# A nanobody against a Pseudomonas secretin/TonB short N-terminal domain protein

The target is a protein from Pseudomonas dryadis that contains a secretin/TonB short N-terminal domain. The sequence used here may represent only part of it.

Target sequence: MGLAVVLACCCWPALRAQPATASAAVYSFDIPPQPLSSALEQFARQSRREILFTPSLVAGKRSPGVAGTLSAAQALDALLKGCGIVWSTTSADIILLHEQPPPPAPVRARGGGVDGT

The binder is a nanobody of 125 residues.

Starting sequence: QVQLVESGGGSVQAGGSLRLSCAASGSISSLYAVGWFRQAPGKEREGVAALLPRHGIIYYANSVKGRFTVSLDNAKNTVYLQMNSLKPEDTALYYCAARTRRGTTLLSPENFDYWGQGTQVTVSA

Modelled complex:
Amino acid sequence: MGLAVVLACCCWPALRAQPATASAAVYSFDIPPQPLSSALEQFARQSRREILFTPSLVAGKRSPGVAGTLSAAQALDALLKGCGIVWSTTSADIILLHEQPPPPAPVRARGGGVDGT
Amino acid sequence: QVQLVESGGGSVQAGGSLRLSCAASGSISSLYAVGWFRQAPGKEREGVAALLPRHGIIYYANSVKGRFTVSLDNAKNTVYLQMNSLKPEDTALYYCAARTRRGTTLLSPENFDYWGQGTQVTVSA
Repeated sequence: MGLAVVLACCCWPALRAQPATASAAVYSFDIPPQPLSSALEQFARQSRREILFTPSLVAGKRSPGVAGTLSAAQALDALLKGCGIVWSTTSADIILLHEQPPPPAPVRARGGGVDGT
Repeated sequence: QVQLVESGGGSVQAGGSLRLSCAASGSISSLYAVGWFRQAPGKEREGVAALLPRHGIIYYANSVKGRFTVSLDNAKNTVYLQMNSLKPEDTALYYCAARTRRGTTLLSPENFDYWGQGTQVTVSA
């Protein structure tokens, strides 16, 4: 019976080539383009994640949606594309949404700062 | 059944400060969230800030971020809203509210079960 344990150890070479870990679980998403608030509620249900945002942050914004088998992070990035919103997680694994900080602005109203191309 | 009593409202000139208090009859640490809301004349009630006591999370509406600060005194069972750099647009009736159940929308009034009576904040130009 000790030889069976040794044979299980020999199966490990495939794990070192694996690009994903078990903690990078994927979920099936099917979220069509729609208002951002309802898209985020569908995301929370499909990923089983708690996501917190204010109505004012998402008001008047639309999500392009997301479909496919993705990690929660990949799906959320896709769902928020073009909305000017970023996210972070807490130690309790809760997702918080924030307004994307604007790029550094010039000293005056005239352009010529960060994007002076 | 949670009772909430706000205090600390008043009149102040633009640029001034006020501190609101929300005293709760029940343990704040047992609540999912404590929120500050406001309603200006002719406008809908809107979320200002929220505290999730169990997680230690504080979340602010974008319009008040950097100017308002929420804090909790567990010993006094009281949540504070420190309001600095006040603007005339901050004039409103301010409410403290509590939520016992989890949810995905933190600062929606419809998700809060218990409400205080409100305290008036008036900011003159």

The site centers on the target strand from E50 to F53, followed by T54 and P55. Nearby lie a helix bearing E41 and strand residues from T90 to E99. The nanobody approaches mainly with CDR2 and CDR3. Numbering is sequential along each chain and follows no antibody scheme.

All structures are computed, and each change in binding reflects how a prediction model rates the interface, with nothing measured. Each step makes its substitutions in the parent, the best design up to that point.

## Step 1: Y59V + R102H

In CDR2, Y59 rests against target F53, T54, L97 and H98 and hydrogen-bonds to the L97 backbone. In CDR3, R102 forms a salt bridge with target E50.

The double variant underperforms in silico and is dropped. It has no reliable modelled pose. An aromatic ring and a dependable positive charge disappear together, so neither can be blamed separately.

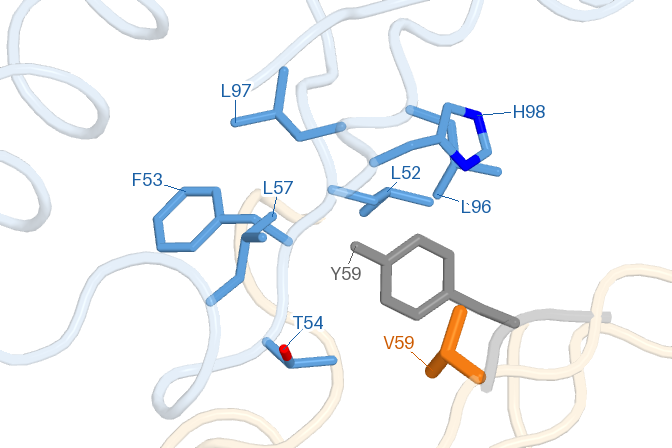
Y59V near target F53, T54, L97 and H98, with the old side chain gray, the new one orange and target residues blue. Only one of the repeated predictions is pictured each time, with dashes for its possible hydrogen bonds; the discussion ignores those that don't recur across predictions.

## Step 2: R102K

Lysine replaces the CDR3 arginine that pairs with target E50.

Computed binding holds about steady, and the parent is kept. K102 lies against E50 without the salt bridge, which suggests that this ion pair is dispensable when a long, positive side chain remains.

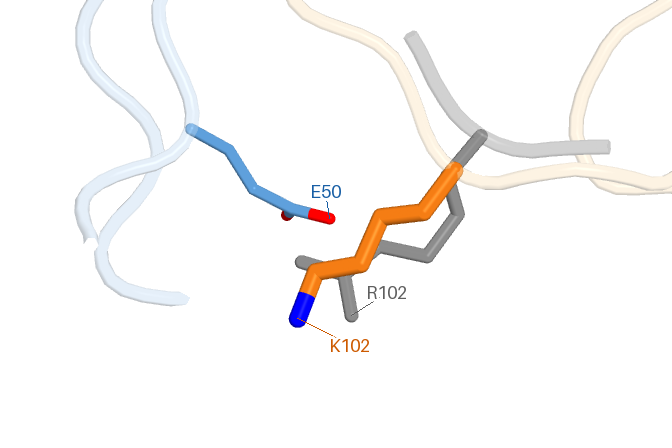
R102K beside target E50.

## Step 3: Y59N

Asparagine takes the place of the tyrosine that spans target F53, T54, L97 and H98.

Computed binding goes down, so Y59 stays. The model cannot place this variant with confidence. Asparagine can form hydrogen bonds, but probably lacks the reach and broad face of tyrosine.

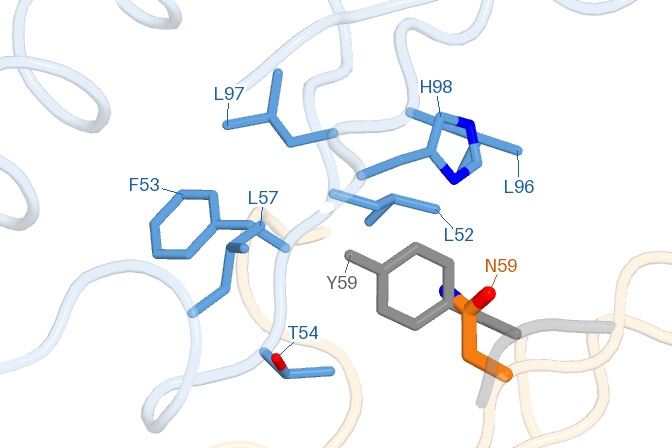
Y59N with target F53, T54, L97 and H98.

## Step 4: Y59G

Glycine removes the same side chain, which bridges the target's F53 and L97 regions.

This variant also underperforms the parent in silico and is set aside, its docking uncertain. Losing the ring presumably leaves a gap, and glycine may loosen the binder's backbone too.

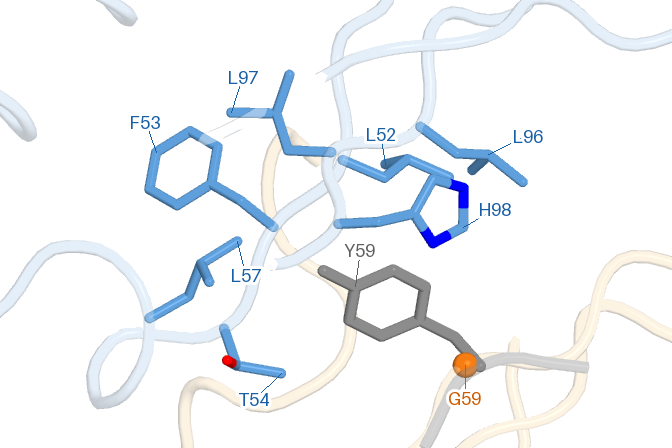
Y59G laid onto the parent's pose, near target F53, T54, L97 and H98.

## Step 5: T104D

T104 in CDR3 only grazes target E41, A44, I51, L52 and F53.

With aspartate there, computed binding goes down, and threonine is retained. No trustworthy pose emerges. A negative charge plausibly sits badly among nonpolar side chains and close to E41.

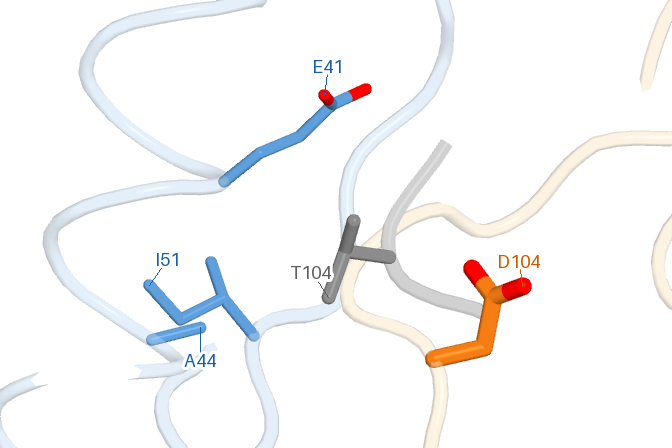
T104D near target E41, A44 and I51.

## Step 6: T104V

Valine replaces the same loosely engaged threonine, exchanging a hydroxyl for a methyl group.

The variant performs much like the parent in silico and is not adopted. V104 just brushes target I51 and L52. Greater hydrophobicity without greater reach seems to add little.

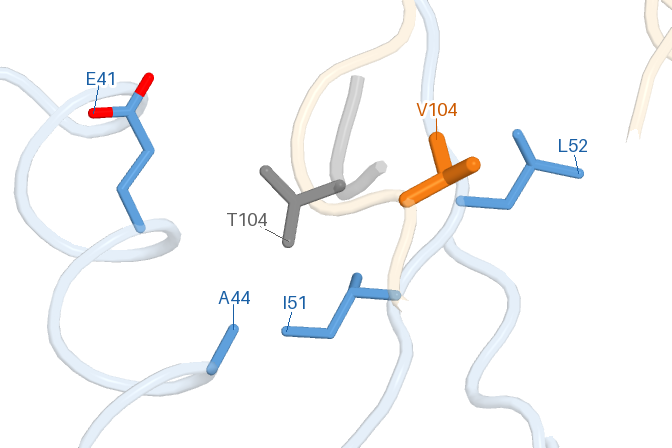
T104V with target E41, A44, I51 and L52.

## Step 7: L106I

L106 in CDR3 leans on target L52 and makes a backbone hydrogen bond with F53.

The isoleucine variant outperforms in silico and becomes the parent. I106 meets target E41, F53 and P55 instead. Binder T105 now contacts target L52 and bonds backbone to backbone with I51, while Y59 also reaches target L52. Isoleucine favors an extended backbone, which may help CDR3 settle along the target strand.

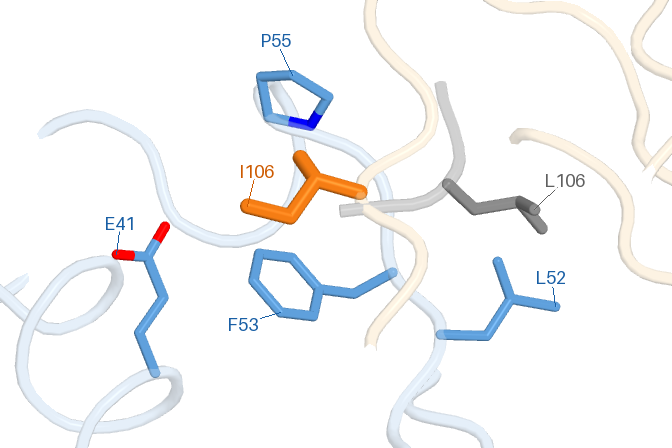
L106I among target E41, L52, F53 and P55.

## Step 8: T105L

In the new parent, T105 touches target L52 and forms backbone hydrogen bonds with I51 and F53.

Computed binding goes up, and leucine is carried forward. L105 keeps the same partners. Binder T104 gains a hydrogen bond to the I51 backbone, while R102 loses its close fit against E50. Leucine may cover target L52 better, though the contacts alone do not establish this.

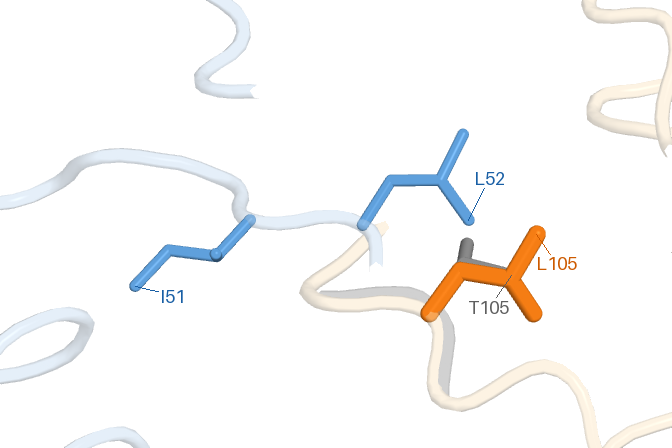
T105L beside target I51 and L52.

## Step 9: A33L

A33 lies in CDR1 and has no lasting contact with the target.

The variant outperforms in silico and takes over as parent, although L33 makes no lasting contact either. Binder L105 gains contacts with target E50 and I94, while T104 and L105 lose their hydrogen bonds to I51 and T104 loses its packing there. The effect is probably indirect, perhaps through support of CDR3 from within the nanobody.

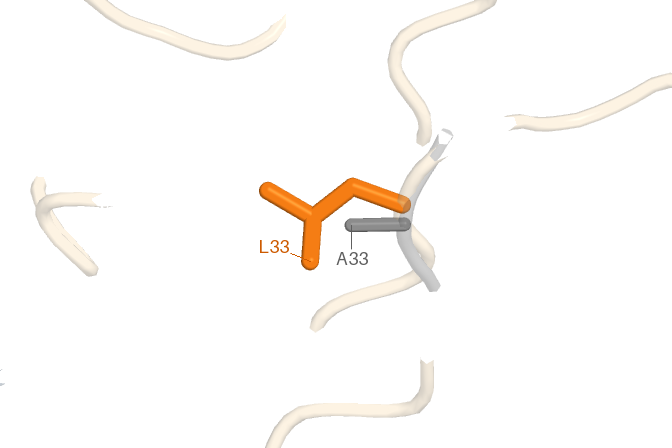
A33L, with no target residue close enough to be drawn.

## Step 10: L31I + T104F

Neither L31 in CDR1 nor T104 in CDR3 steadily touches the target in this parent.

Together the substitutions send computed binding up, and both are kept. I31 still makes no steady contact, but F104 nestles among target L40, E41, A44, I51 and F53. Binder G103 and L105 gain backbone bonds with I51, and R102 again lies against E50. Binder N62 loses its packing with E99, as does L105 with E50 and I94.

A ring filling the space between helix and strand is an attractive explanation, since valine falls short of it and aspartate brings a charge. Neither substitution is tested alone, however, so the gain belongs to the pair.

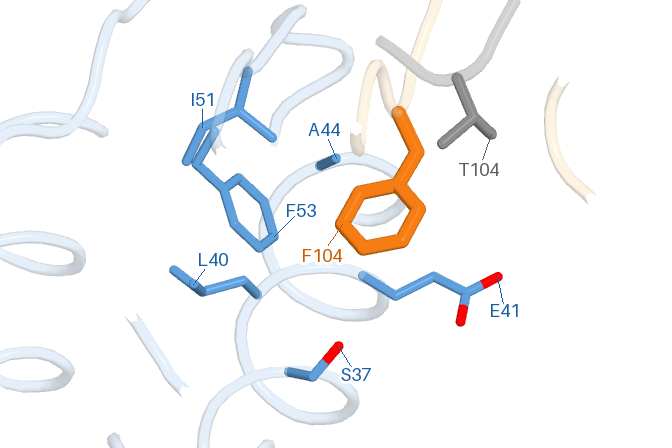
T104F among target L40, E41, A44, I51 and F53.

## Step 11: L105T

This substitution restores the original threonine where L105 contacts target L52 and bonds to the I51 backbone.

Computed binding goes down sharply, and leucine stays. T105 preserves both interactions, but binder G103 loses its backbone bond with I51 and R102 its close fit against E50. As in step 8, leucine is favored, possibly because it helps seat the neighboring stretch of loop.

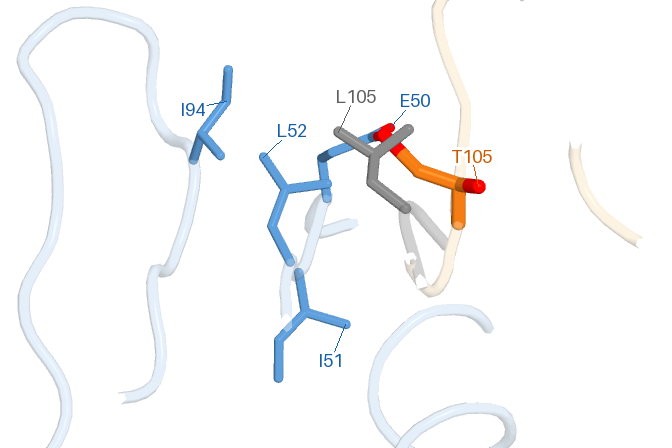
L105T near target E50, I51, L52 and I94.

## Step 12: Y59R

Y59 now touches target L52, F53, L96 and H98 and still hydrogen-bonds to the L97 backbone.

The arginine variant underperforms in silico and is discarded. R59 keeps the hydrogen bond and the contact with target L52, but gives up F53, L96 and H98. Binder I57 also loses L96, while the binder's own L52 gains target I94 and L105 gains I51. Taken with the other replacements, this suggests that the ring's broad packing matters beyond the hydrogen bond.

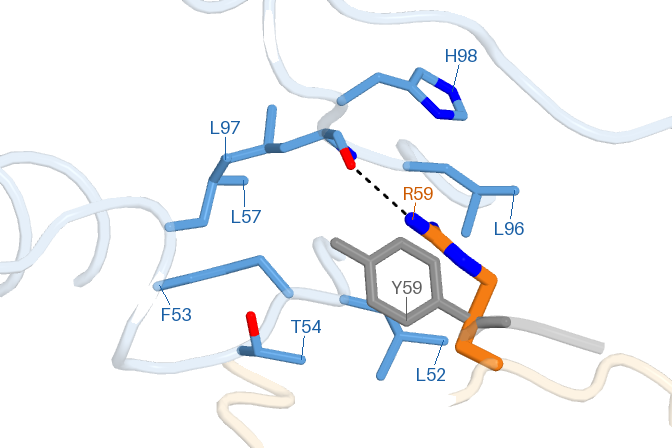
Y59R with target L52, F53, L96, L97 and H98.

## Step 13: R102G + G103R

These substitutions move the arginine one place along CDR3. In the parent, R102 lies against target E50 in a salt bridge, and the G103 backbone hydrogen-bonds to E50 and I51.

Computed binding goes down by a wide margin, leaving the parent in place. G102 scarcely reaches E50, and R103 keeps only the backbone bond to E50. Binder F104 loses target L40, I51 and F53, while N62 and S108 gain contacts with E99 and P55. Net charge is unchanged, so altered loop geometry is a likely cause, though the two substitutions cannot be separated.

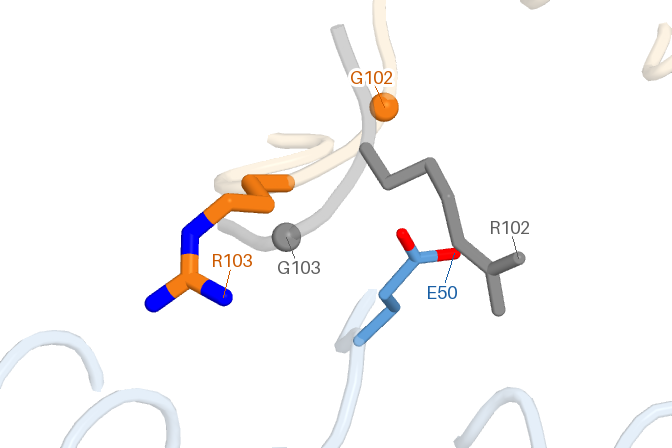
R102G + G103R beside target E50.

## Step 14: L105F

Phenylalanine replaces the leucine that sits against target L52 and pairs with the I51 backbone.

The variant underperforms badly in silico and is not kept. F105 only skims target I51, L52 and F53, and the backbone bonds from binder positions 103 and 105 to I51 disappear. The ring may be too bulky to let the two backbones lie together.

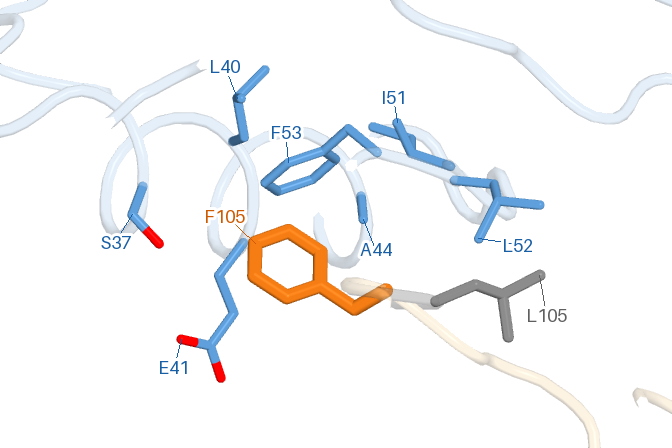
L105F near target I51, L52 and F53.

## Step 15: L107F

L107 in CDR3 contacts target L52 and T54 and shares a backbone hydrogen bond with F53.

Computed binding goes down steeply, so the parent stands. F107 retains these interactions and adds packing with F53. Elsewhere, binder F104 loses target L40 and picks up R45 and R48, R102 loses its packing with E50, and G103 its backbone bond with I51. The larger side chain appears to fit locally at the cost of displacing the rest of the loop.

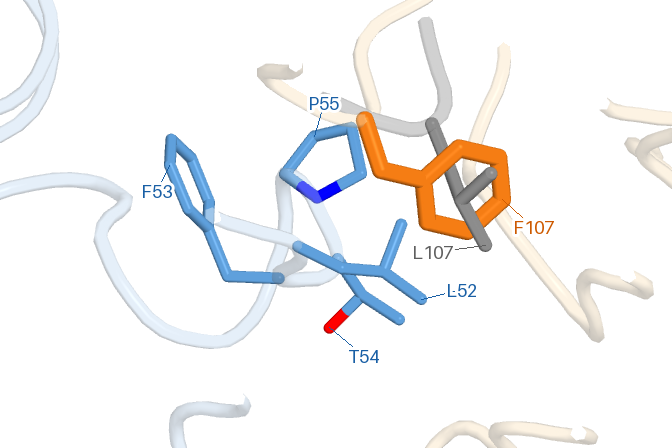
L107F with target L52, F53, T54 and P55.

## Step 16: H55F

H55 in CDR2 rests against target A92.

Computed binding is essentially unchanged, and histidine is retained. F55 touches both A92 and I94, and the binder's L52 also reaches I94. The added nonpolar contact brings no predicted advantage, suggesting a tolerant edge of the interface.

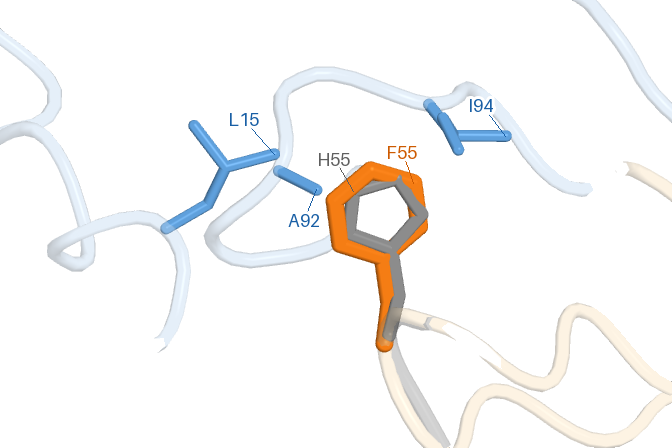
H55F near target A92 and I94, with the old binder laid onto the new pose.

## Step 17: L105N

Asparagine replaces L105, the partner of target L52 and the I51 backbone.

The variant underperforms in silico and is passed over. N105 keeps both interactions, but binder G103 loses its hydrogen bond to E50. Asparagine resembles leucine in shape, which may be why it costs less than threonine or phenylalanine, but its polar amide is probably a poorer match for target L52.

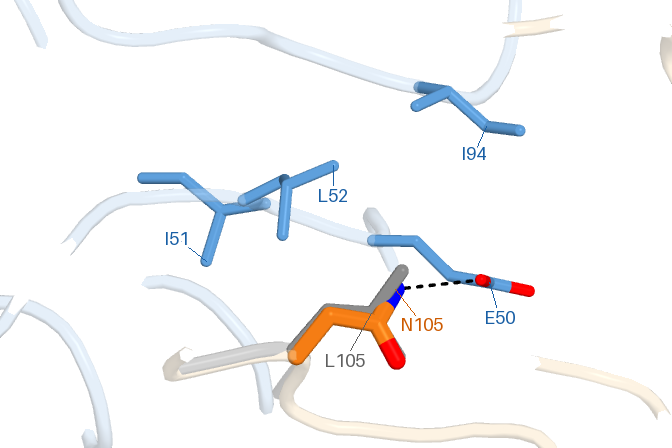
L105N near target E50, I51, L52 and I94.

## The final design: L31I + A33L + T104F + T105L + L106I

The best design is the parent established in step 10. It far outperforms the starting nanobody in silico, and its interface is predicted with confidence.

Final sequence: QVQLVESGGGSVQAGGSLRLSCAASGSISSIYLVGWFRQAPGKEREGVAALLPRHGIIYYANSVKGRFTVSLDNAKNTVYLQMNSLKPEDTALYYCAARTRRGFLILSPENFDYWGQGTQVTVSA

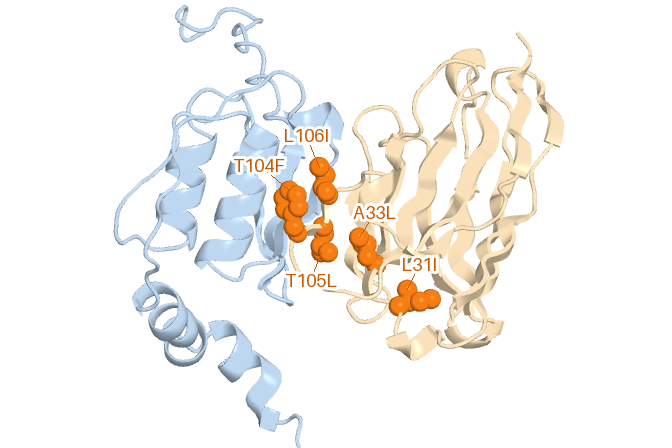
The final complex, with the target pale blue, the binder pale orange and side chains that differ from the start as orange spheres.

## What the target wants from a binder

The predictions favor a CDR3 that runs along the target strand, with backbone hydrogen bonds from binder G103 and L105 to I51 and from L107 to F53. Its side chains are best nonpolar and closely sized: leucine at 105 against target L52, isoleucine at 106 against F53 and P55, and leucine at 107 against L52 and T54. Phenylalanine at 104 fits between the target's helix and strand, although its predicted benefit is seen only together with I31.

In CDR2, the predictions favor tyrosine at 59, spanning target L52, F53, L96 and H98 and bonding to the L97 backbone. Beside it, binder I57 covers T90, I94 and L96. Target E50 is met by binder Y32 and a long, positive side chain at 102, either arginine or lysine where they are compared. Position 55 accepts histidine or phenylalanine, and leucine at 33 is favored despite making no steady target contact.

The changes to avoid, by these predictions, are loss of the ring at 59, aspartate at 104, polar residues at 105, phenylalanine at 105 or 107, and exchanging the arginine and glycine at 102 and 103. An extra local contact appears to be worth little if it unseats CDR3 from the target strand.